# Design review: a nanobody against a bacterial YcfA family protein

The nanobody covered a patch of strands on a bacterial YcfA family protein, where isoleucines lay among two arginines and an asparagine. An acidic loop and nearby helical residues completed the site.

Target sequence: MSQADKLLAKILSGTSDKNIAFEQLCQLLIKLGFDERIRGSHHIYTKDGIEEILNLQPKQGKAKAYQVKQVREVILKYELGEQDESAL

Starting nanobody sequence: DVQLVESGGGLVQAGGSLRLSCAASGFTFSTSIMYWGRQAPGKGREWVSGIFDEEGDTAYASSVKGRFTISRDNAKNTLYLQMNNLKPEDTALYYCARIDERNGGKQYWGQGTQVTVSS

In silico complex, binder last:
């Protein structure tokens, strides 16, 4: 499994929301097809066809637990973790 | 408390223009992340355009880029969406939205304003 696949599984499990590396979460969102914009310490993610805008901010190098929960909910709502279109 | 009241919707022919307004209160407007979303009949909600800082950093969904312009007037606490070259697929209920990072990232939406684009 890639680093991104391991992180995705960890996020989907919901068992480690307080211990997710911020930069890894950001890279996962980019891999899932989100566009990133950086505003100060905030990393803002949008994706066509998705209602939610994700606004992430690090806490001592880690994502905030509620932001990890928000990311998990978006991944599940839009089935982004099931997009094994590996040709892309 | 946070209030978002949209206006400016209506019926317009394809190729036409409308300007939506969102009157905002109950939070610090000029530094807030705000956006417009829409929901077409029988479809899920999608984001349309956002404004992300005091300097007017903006982004647009690909379907509206080049046709829609988001702006705000901090003196009036009002968010705008200028919609040009409207197409029938732009028909939707348009919502103004705000992300409250302090309250667990809670999103607030207005009641929406209907935009109907006839062919």
């Amino acid at each position: 499994m890639s680093q991104a696949d391991k992180l995705l599984a960890k996020i989907l499990s919901g068992t480690s929301d307080k211990n997710i590396a911020f930069e890894q979460l950001c890279q996962l969102l980019i891999k899932l097809g989100f566009d990133e914009r950086i505003r100060g310490s905030h990393h803002i993610y949008t994706k066509d066809g998705i209602e939610e805008i994700l606004n992430l901010q690090p806490k001592q190098g880690k994502a905030k637990a509620y932001q990890v929960k928000q990311v998990r909910e978006v991944i599940l709502k839009y089935e982004l973790g099931e997009q094994d279109e590996s040709a892309l | 408390d946070v209030q978002l009241v949209e206006s400016g919707g209506g019926l317009v022919q394809a190729g036409g223009s409308l300007r939506l307004s969102c009157a905002a209160s109950g939070f610090t407007f000029s530094t807030s992340i705000m956006y417009w979303g829409r929901q077409a009949p029988g479809k899920g909600r999608e984001w349309v355009s956002g404004i992300f800082d005091e300097e007017g950093d903006t982004a647009y969904a690909s379907s509206v880029k080049g046709r829609f312009t988001i702006s705000r007037d901090n003196a009036k606490n009002t968010l705008y969406l200028q919609m040009n070259n409207l197409k029938p697929e732009d028909t939707a209920l348009y919502y103004c939205a705000r992300i409250d990072e302090r309250n667990g990232g809670k999103q607030y939406w207005g009641q929406g304003t209907q935009v109907t684009v006839s062919s």

All structures and binding effects described here were predicted by computation, and none was measured. Numbering runs sequentially along each chain rather than by an antibody scheme. Residues are the binder's unless assigned to the target, and each variant was compared with the baseline, the best design up to that point.

## Leucine in place of both Ile33 and Asp57

When these swaps were made, predicted binding went up. In CDR1, Leu33 kept isoleucine's contact with target Asn55 and also reached target Ile44. In CDR2, Leu57 gave up a salt bridge to target Arg37 and only grazed target Arg39. Added hydrophobic packing may have outweighed the lost charge pair, though neither swap was tested alone. Both entered the baseline.

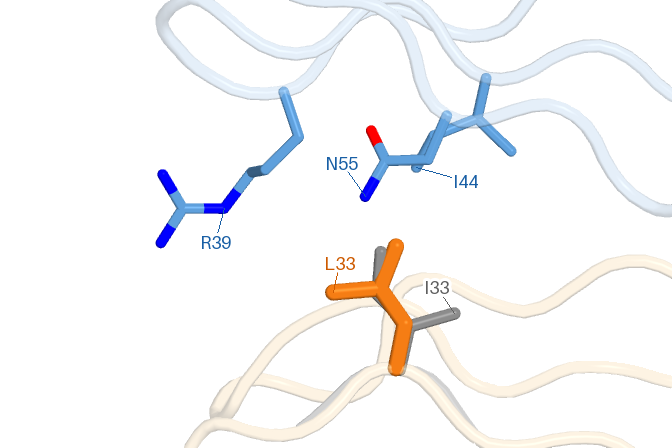
Leucine in place of Ile33 near target Arg39, Ile44 and Asn55, with the old side chain gray, the new one orange and target residues blue. Dashes in these pictures mark polar contacts in a single prediction; the text goes by what most predictions agree on, which may be fewer bonds.

## Histidine in place of Tyr35, glutamate in place of Gly105

In this variant, the modelled interaction was disfavoured. His35 still lay against target Ile53, but its smaller, more polar ring probably suited that side chain less. In CDR3, Glu105 lost glycine's backbone hydrogen bond to target Gln70.

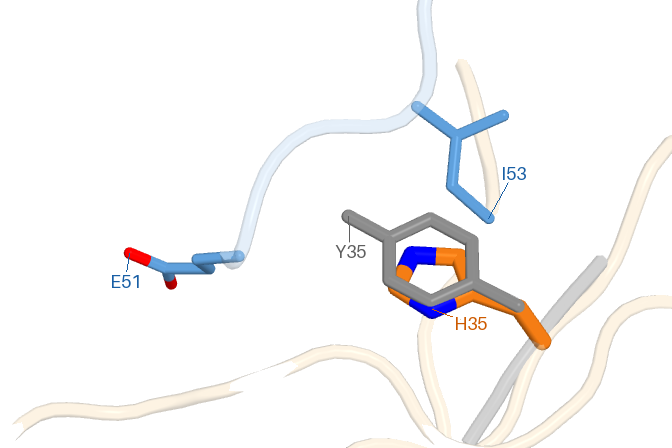
Histidine in place of Tyr35, with target Glu51 and Ile53.

## Glycine in place of Glu55, leucine in place of Glu101

This variant was predicted to bind far less strongly than the baseline, and could not be placed reliably. Glu55 had only brushed target Arg39, whereas Glu101 in CDR3 had hydrogen-bonded to target Asn55 and Tyr66. Leucine's side chain cannot make such bonds, which suggested it was the costlier swap.

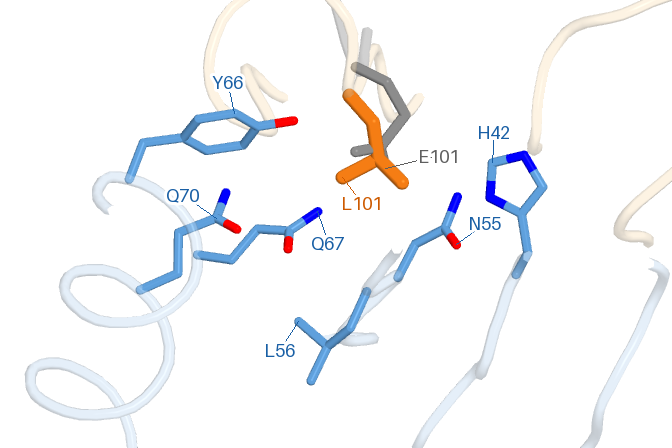
Leucine in place of Glu101, overlaid on the baseline pose near target Asn55, Tyr66 and Gln70.

## Arginine in place of Ser30, aspartate in place of Gly104

With these swaps, the computed association seemed to hold, and the baseline was kept. Neither residue at position 30 engaged the target steadily. Asp104 rested on target Tyr66, which glycine had only skimmed, but backbone hydrogen bonds from Glu101 to target Tyr66 and Gly105 to target Gln70 disappeared, perhaps cancelling the gain.

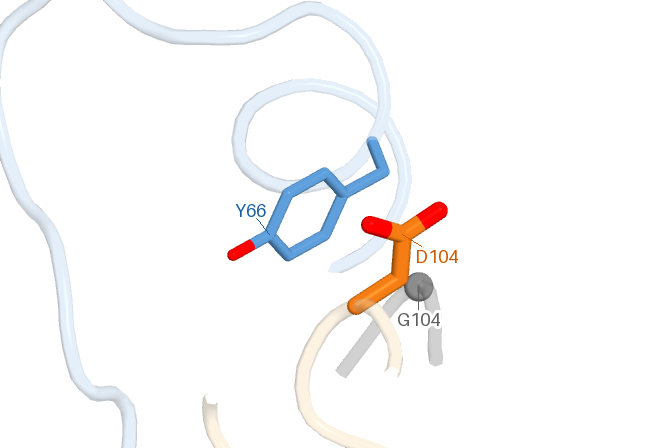
Aspartate in place of Gly104, beside target Tyr66.

## Tyrosine in place of Ala59, serine in place of Glu101, tyrosine in place of Gln107

Where these swaps were made, predicted affinity fell steeply, and no dependable pose emerged. Tyrosine may have been too bulky where Ala59 had met target Arg37, and serine too short for glutamate's hydrogen bonds. Gln107 had made only glancing contact with target Glu52 and Ile53.

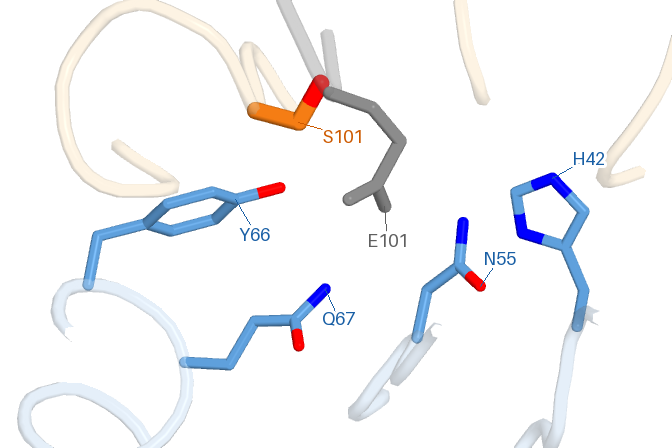
Serine in place of Glu101, with target His42, Asn55, Tyr66 and Gln67.

## Serine in place of Glu101, lysine in place of Gln107

When this pair was introduced, predicted binding went down. Ser101 still touched target Asn55 and kept the backbone bond to target Tyr66, but lost the side-chain hydrogen bonds to both, probably for lack of reach. Lys107 stayed peripheral, and Gly105 lost its bond to target Gln70.

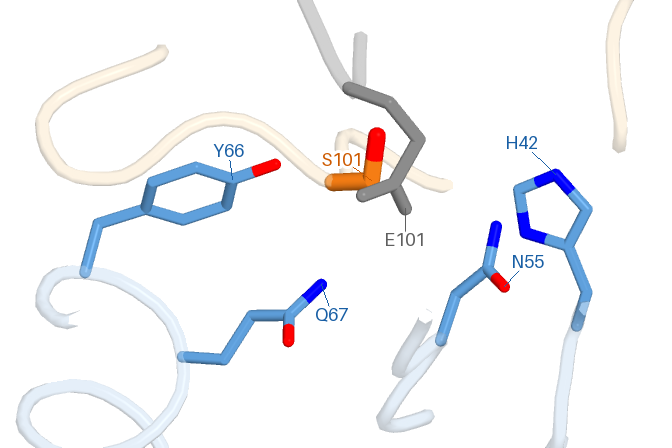
Serine in place of Glu101, near target Asn55 and Tyr66.

## Isoleucine in place of Leu33, aspartate in place of both Leu57 and Glu101

Under these swaps, the computed interaction was disfavoured. Asp57 formed salt bridges with target Arg37 and Arg39, and the Thr58 backbone bonded to the former. However, Ile33 lost target Ile44, and the shorter Asp101 lost the side-chain bond to target Tyr66. The new charge pairs apparently did not compensate.

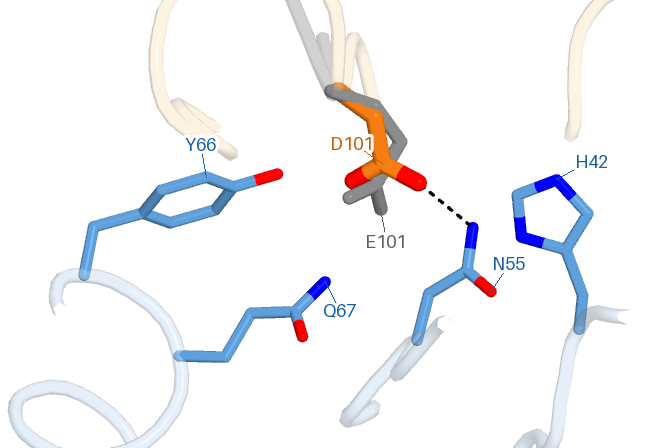
Aspartate in place of Glu101, near target Asn55 and Tyr66.

## Lysine in place of Phe52, histidine in place of Gln107

This variant was expected to bind much more weakly than the baseline, and its placement was uncertain. Phe52 in CDR2 had covered target Ile44 and Ile53. Putting a charge on that greasy patch probably mattered more than altering the marginal Gln107.

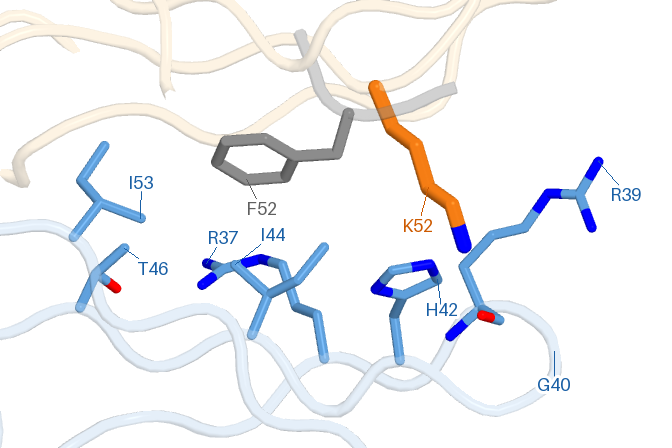
Lysine in place of Phe52, overlaid on the baseline pose near target Arg37, Ile44 and Ile53.

## Valine in place of Leu33, asparagine in place of Asp53, serine in place of Gly104

With these swaps, the modelled association deteriorated sharply, leaving no trustworthy pose. Valine shortened a side chain that had reached target Ile44 and Asn55, and asparagine removed the charge paired with target Arg39. Either could have hurt, as could reduced flexibility at position 104.

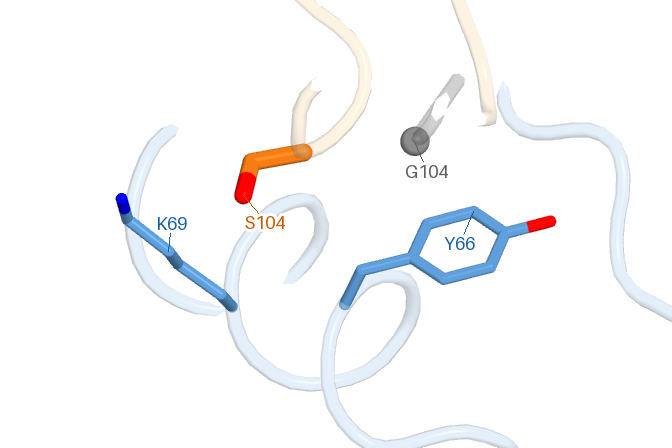
Serine in place of Gly104, with target Tyr66 and Lys69.

## Lysine in place of Asp53, alanine in place of Glu101

Where both swaps were made, predicted affinity plunged, and the binder's position was unresolved. Lysine plausibly turned attraction to target Arg39 into repulsion, while alanine removed the carboxylate that had bonded to target Asn55 and Tyr66.

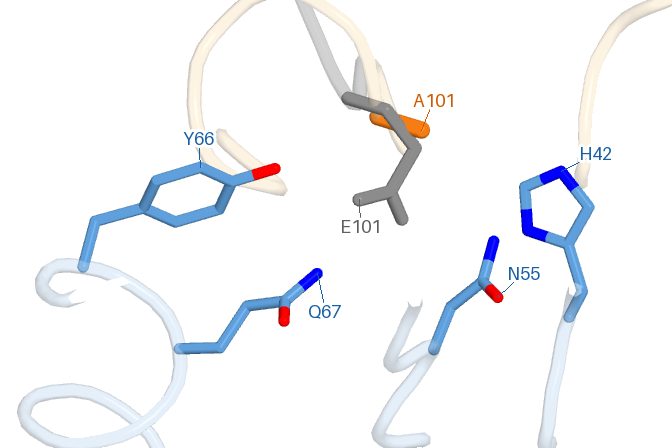
Alanine in place of Glu101, overlaid on the baseline pose near target Asn55 and Tyr66.

## Glutamate in place of Ala59, histidine in place of Gln107

When these swaps were made, computed binding went down a long way, with no reliable pose. Ala59 had rested against target Arg37, so an acid might have seemed suitable, and Gln107 had hardly engaged the target. Crowding at position 59 was possible, but the contacts did not settle the cause.

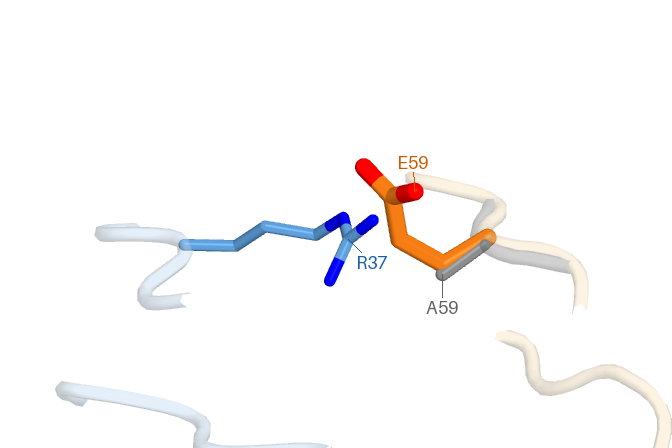
Glutamate in place of Ala59, overlaid on the baseline pose beside target Arg37.

## Arginine in place of Glu55, glutamate in place of Gly104

In this variant, the predicted interaction was essentially unaffected, and the baseline stood. Arg55 gave up only a faint contact with target Arg39. Glu104 leaned on target Tyr66 while Glu101 lost its backbone bond to that residue, apparently an even trade.

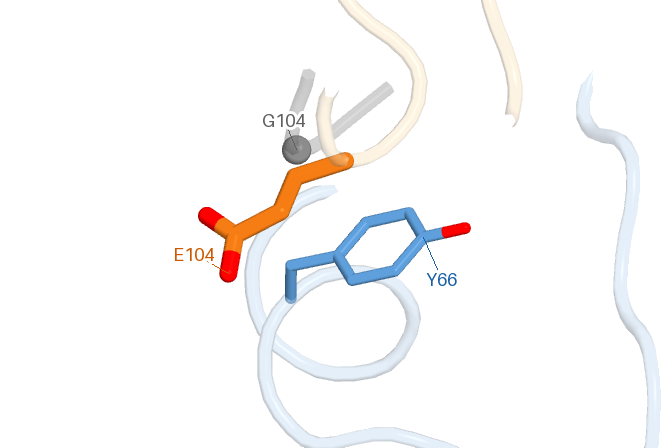
Glutamate in place of Gly104, beside target Tyr66.

## Valine in place of Phe52, aspartate in place of Ala59, isoleucine in place of Glu101

This variant was computed to bind far less strongly than the baseline and found no convincing pose. It lacked both the ring over target Ile44 and Ile53 and the polar partner for target Asn55 and Tyr66, and it altered the contact with target Arg37. Any of these could have contributed.

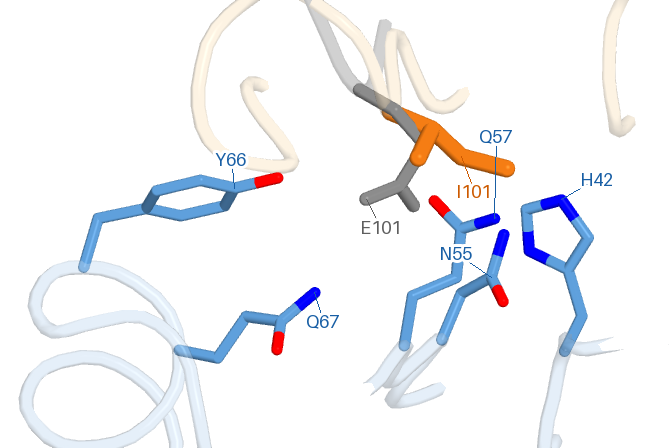
Isoleucine in place of Glu101, overlaid on the baseline pose near target Asn55 and Tyr66.

## Glutamine in place of Ile99, aspartate in place of Arg102, valine in place of Gln107

With these CDR3 swaps, the modelled association improved. Ile99 had simply lain against target Ile53, whereas Gln99 hydrogen-bonded to that residue's backbone and to target Asn55. An amide suits exposed strand backbone, and neither Asp102 nor Val107 made steady contact, so glutamine was the likeliest contributor, though it was not isolated.

Backbone bonds also formed from Arg45 to target Glu51 and from Gly104 to target Gln70, while that from Glu101 to target Tyr66 was lost. All three swaps were carried forward.

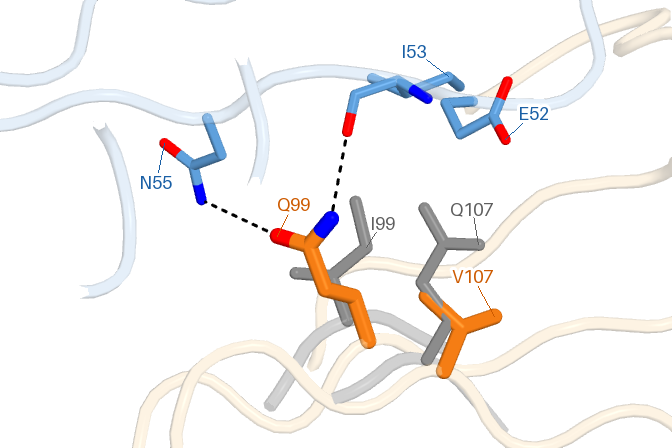
Glutamine in place of Ile99 and valine in place of Gln107, with target Glu52, Ile53 and Asn55.

## Isoleucine in place of Leu33, glycine in place of Glu55, arginine in place of Gln99

Where these swaps were made, expected affinity dropped heavily. Arg99 lost both of glutamine's hydrogen bonds, and Gly55 made no lasting contact. The binder shifted, perhaps to accommodate arginine, and framework Arg45 lost its salt bridge, backbone bond and packing with target Glu51. New contacts, including those of Ile33 and Tyr35 with target Ile53, apparently fell short of replacing them.

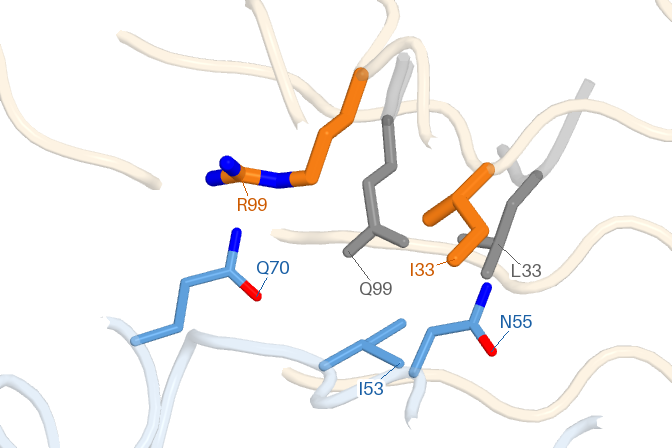
Isoleucine in place of Leu33 and arginine in place of Gln99, with target Ile53, Asn55 and Gln70.

## Proline in place of Phe52, leucine in place of Asp53, serine in place of Gly105

When these three were introduced, predicted binding went down severely, and no pose could be trusted. The ring against target Arg37, Ile44 and Ile53 was gone, as was the acid paired with target Arg39. Proline may also have distorted CDR2, and serine may have disturbed the backbone bond to target Gln70.

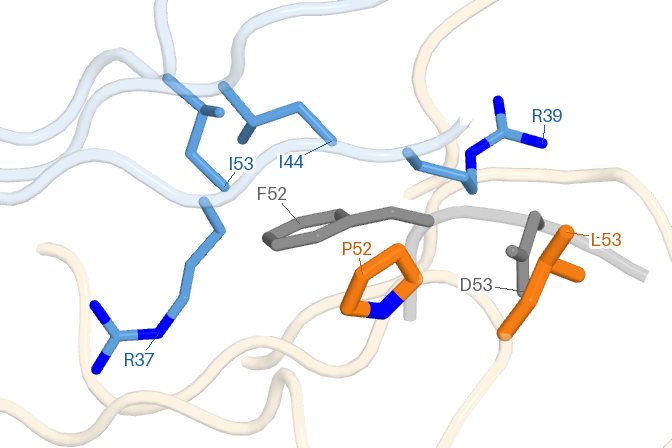
Proline in place of Phe52 and leucine in place of Asp53, with target Arg37, Arg39, Ile44 and Ile53.

## Leucine in place of Glu101, isoleucine in place of Gly104

Under this pair of swaps, the modelled interaction was disfavoured. Leu101 lost the hydrogen bond to target Asn55, and Ile104 exchanged a backbone bond to target Gln70 for contact with target Tyr66. Arg45 also lost its backbone bond to target Glu51. Hydrophobic bulk seemed a poor substitute for these polar links.

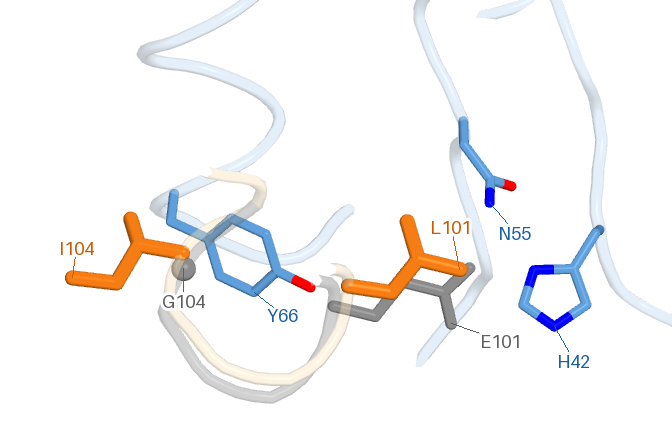
Leucine in place of Glu101 and isoleucine in place of Gly104, with target His42, Asn55 and Tyr66.

## Tryptophan in place of Leu57, arginine in place of Asp102

This variant was predicted to bind more strongly than the baseline. Leu57 had by then rested on target Arg37 and Arg39; Trp57 kept both and extended over target Ile38, His42 and Ile44. Ala59 also regained contact with target Arg37. A broad indole can lie against arginines and hydrophobic groups alike, which probably explained the gain, since Arg102, like the aspartate, had no steady contact. Both swaps were kept.

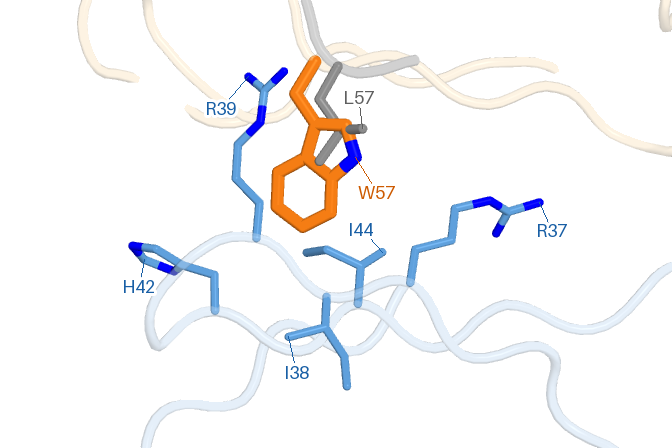
Tryptophan in place of Leu57, with target Arg37, Ile38, Arg39, His42 and Ile44.

## Glutamine in place of both Glu55 and Trp57, valine in place of Gly104

With these swaps, the computed association deteriorated greatly. Gln57 reduced tryptophan's broad coverage to a light touch on target Arg37, and the baseline's salt bridges from Glu55 and Asp53 to target Arg39 both vanished. Val104 settled against target Asn55 and Tyr66, and Gln99 regained a bond to that asparagine, but the CDR2 losses appeared to dominate.

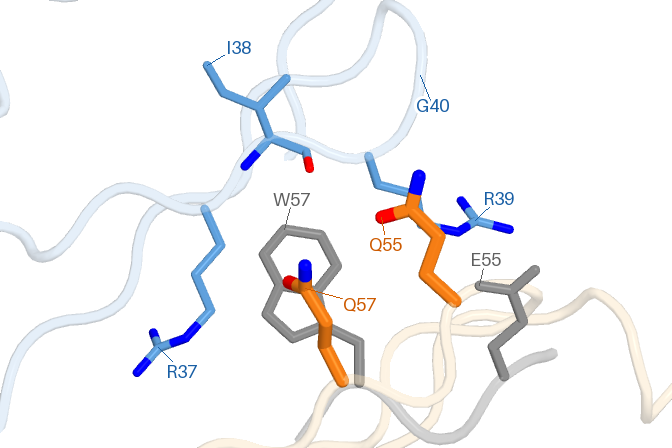
Glutamine in place of Glu55 and Trp57 near target Arg37, Ile38 and Arg39, with the old binder overlaid on the new pose.

## The best design and what the target favoured

The best design had leucine in place of Ile33, tryptophan in place of Asp57, glutamine in place of Ile99 and valine in place of Gln107. Its predicted binding was far better than the start's, and its interface was modelled with confidence.

Final sequence: DVQLVESGGGLVQAGGSLRLSCAASGFTFSTSLMYWGRQAPGKGREWVSGIFDEEGWTAYASSVKGRFTISRDNAKNTLYLQMNNLKPEDTALYYCARQDERNGGKVYWGQGTQVTVSS

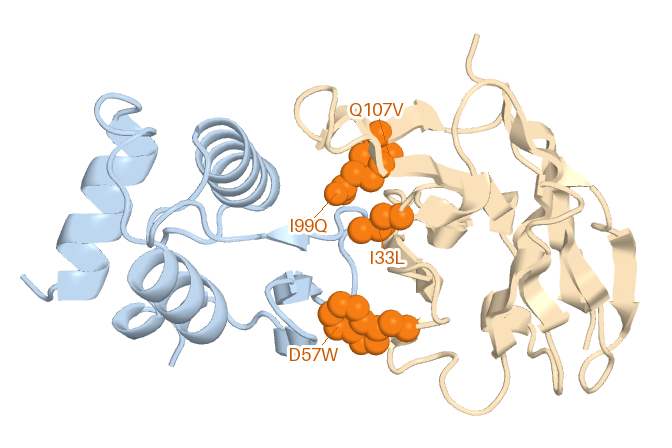
The whole final complex, with the target pale blue, the binder pale orange and side chains that differ from the start as orange spheres.

Over the target's strands, the predictions favoured aromatic side chains at binder positions 52 and 57, supported by Leu33 and Tyr35. They favoured an acid at 53 facing target Arg39, while the acid at 55 appeared more dispensable. In CDR3 they preferred hydrogen bonding: glutamine at 99 for the backbone of target Ile53, glutamate at 101 for target Asn55, and glycine at 105 for target Gln70. Framework Arg45, Trp47 and Ser62 held the target's acidic loop and were never varied.

The predictions argued against enlarging Ala59, removing the ring at 52 or the acid at 53, shortening Glu101 or making it hydrophobic, and placing arginine at 99. Because every variant combined swaps, each of these single-position preferences remained an inference.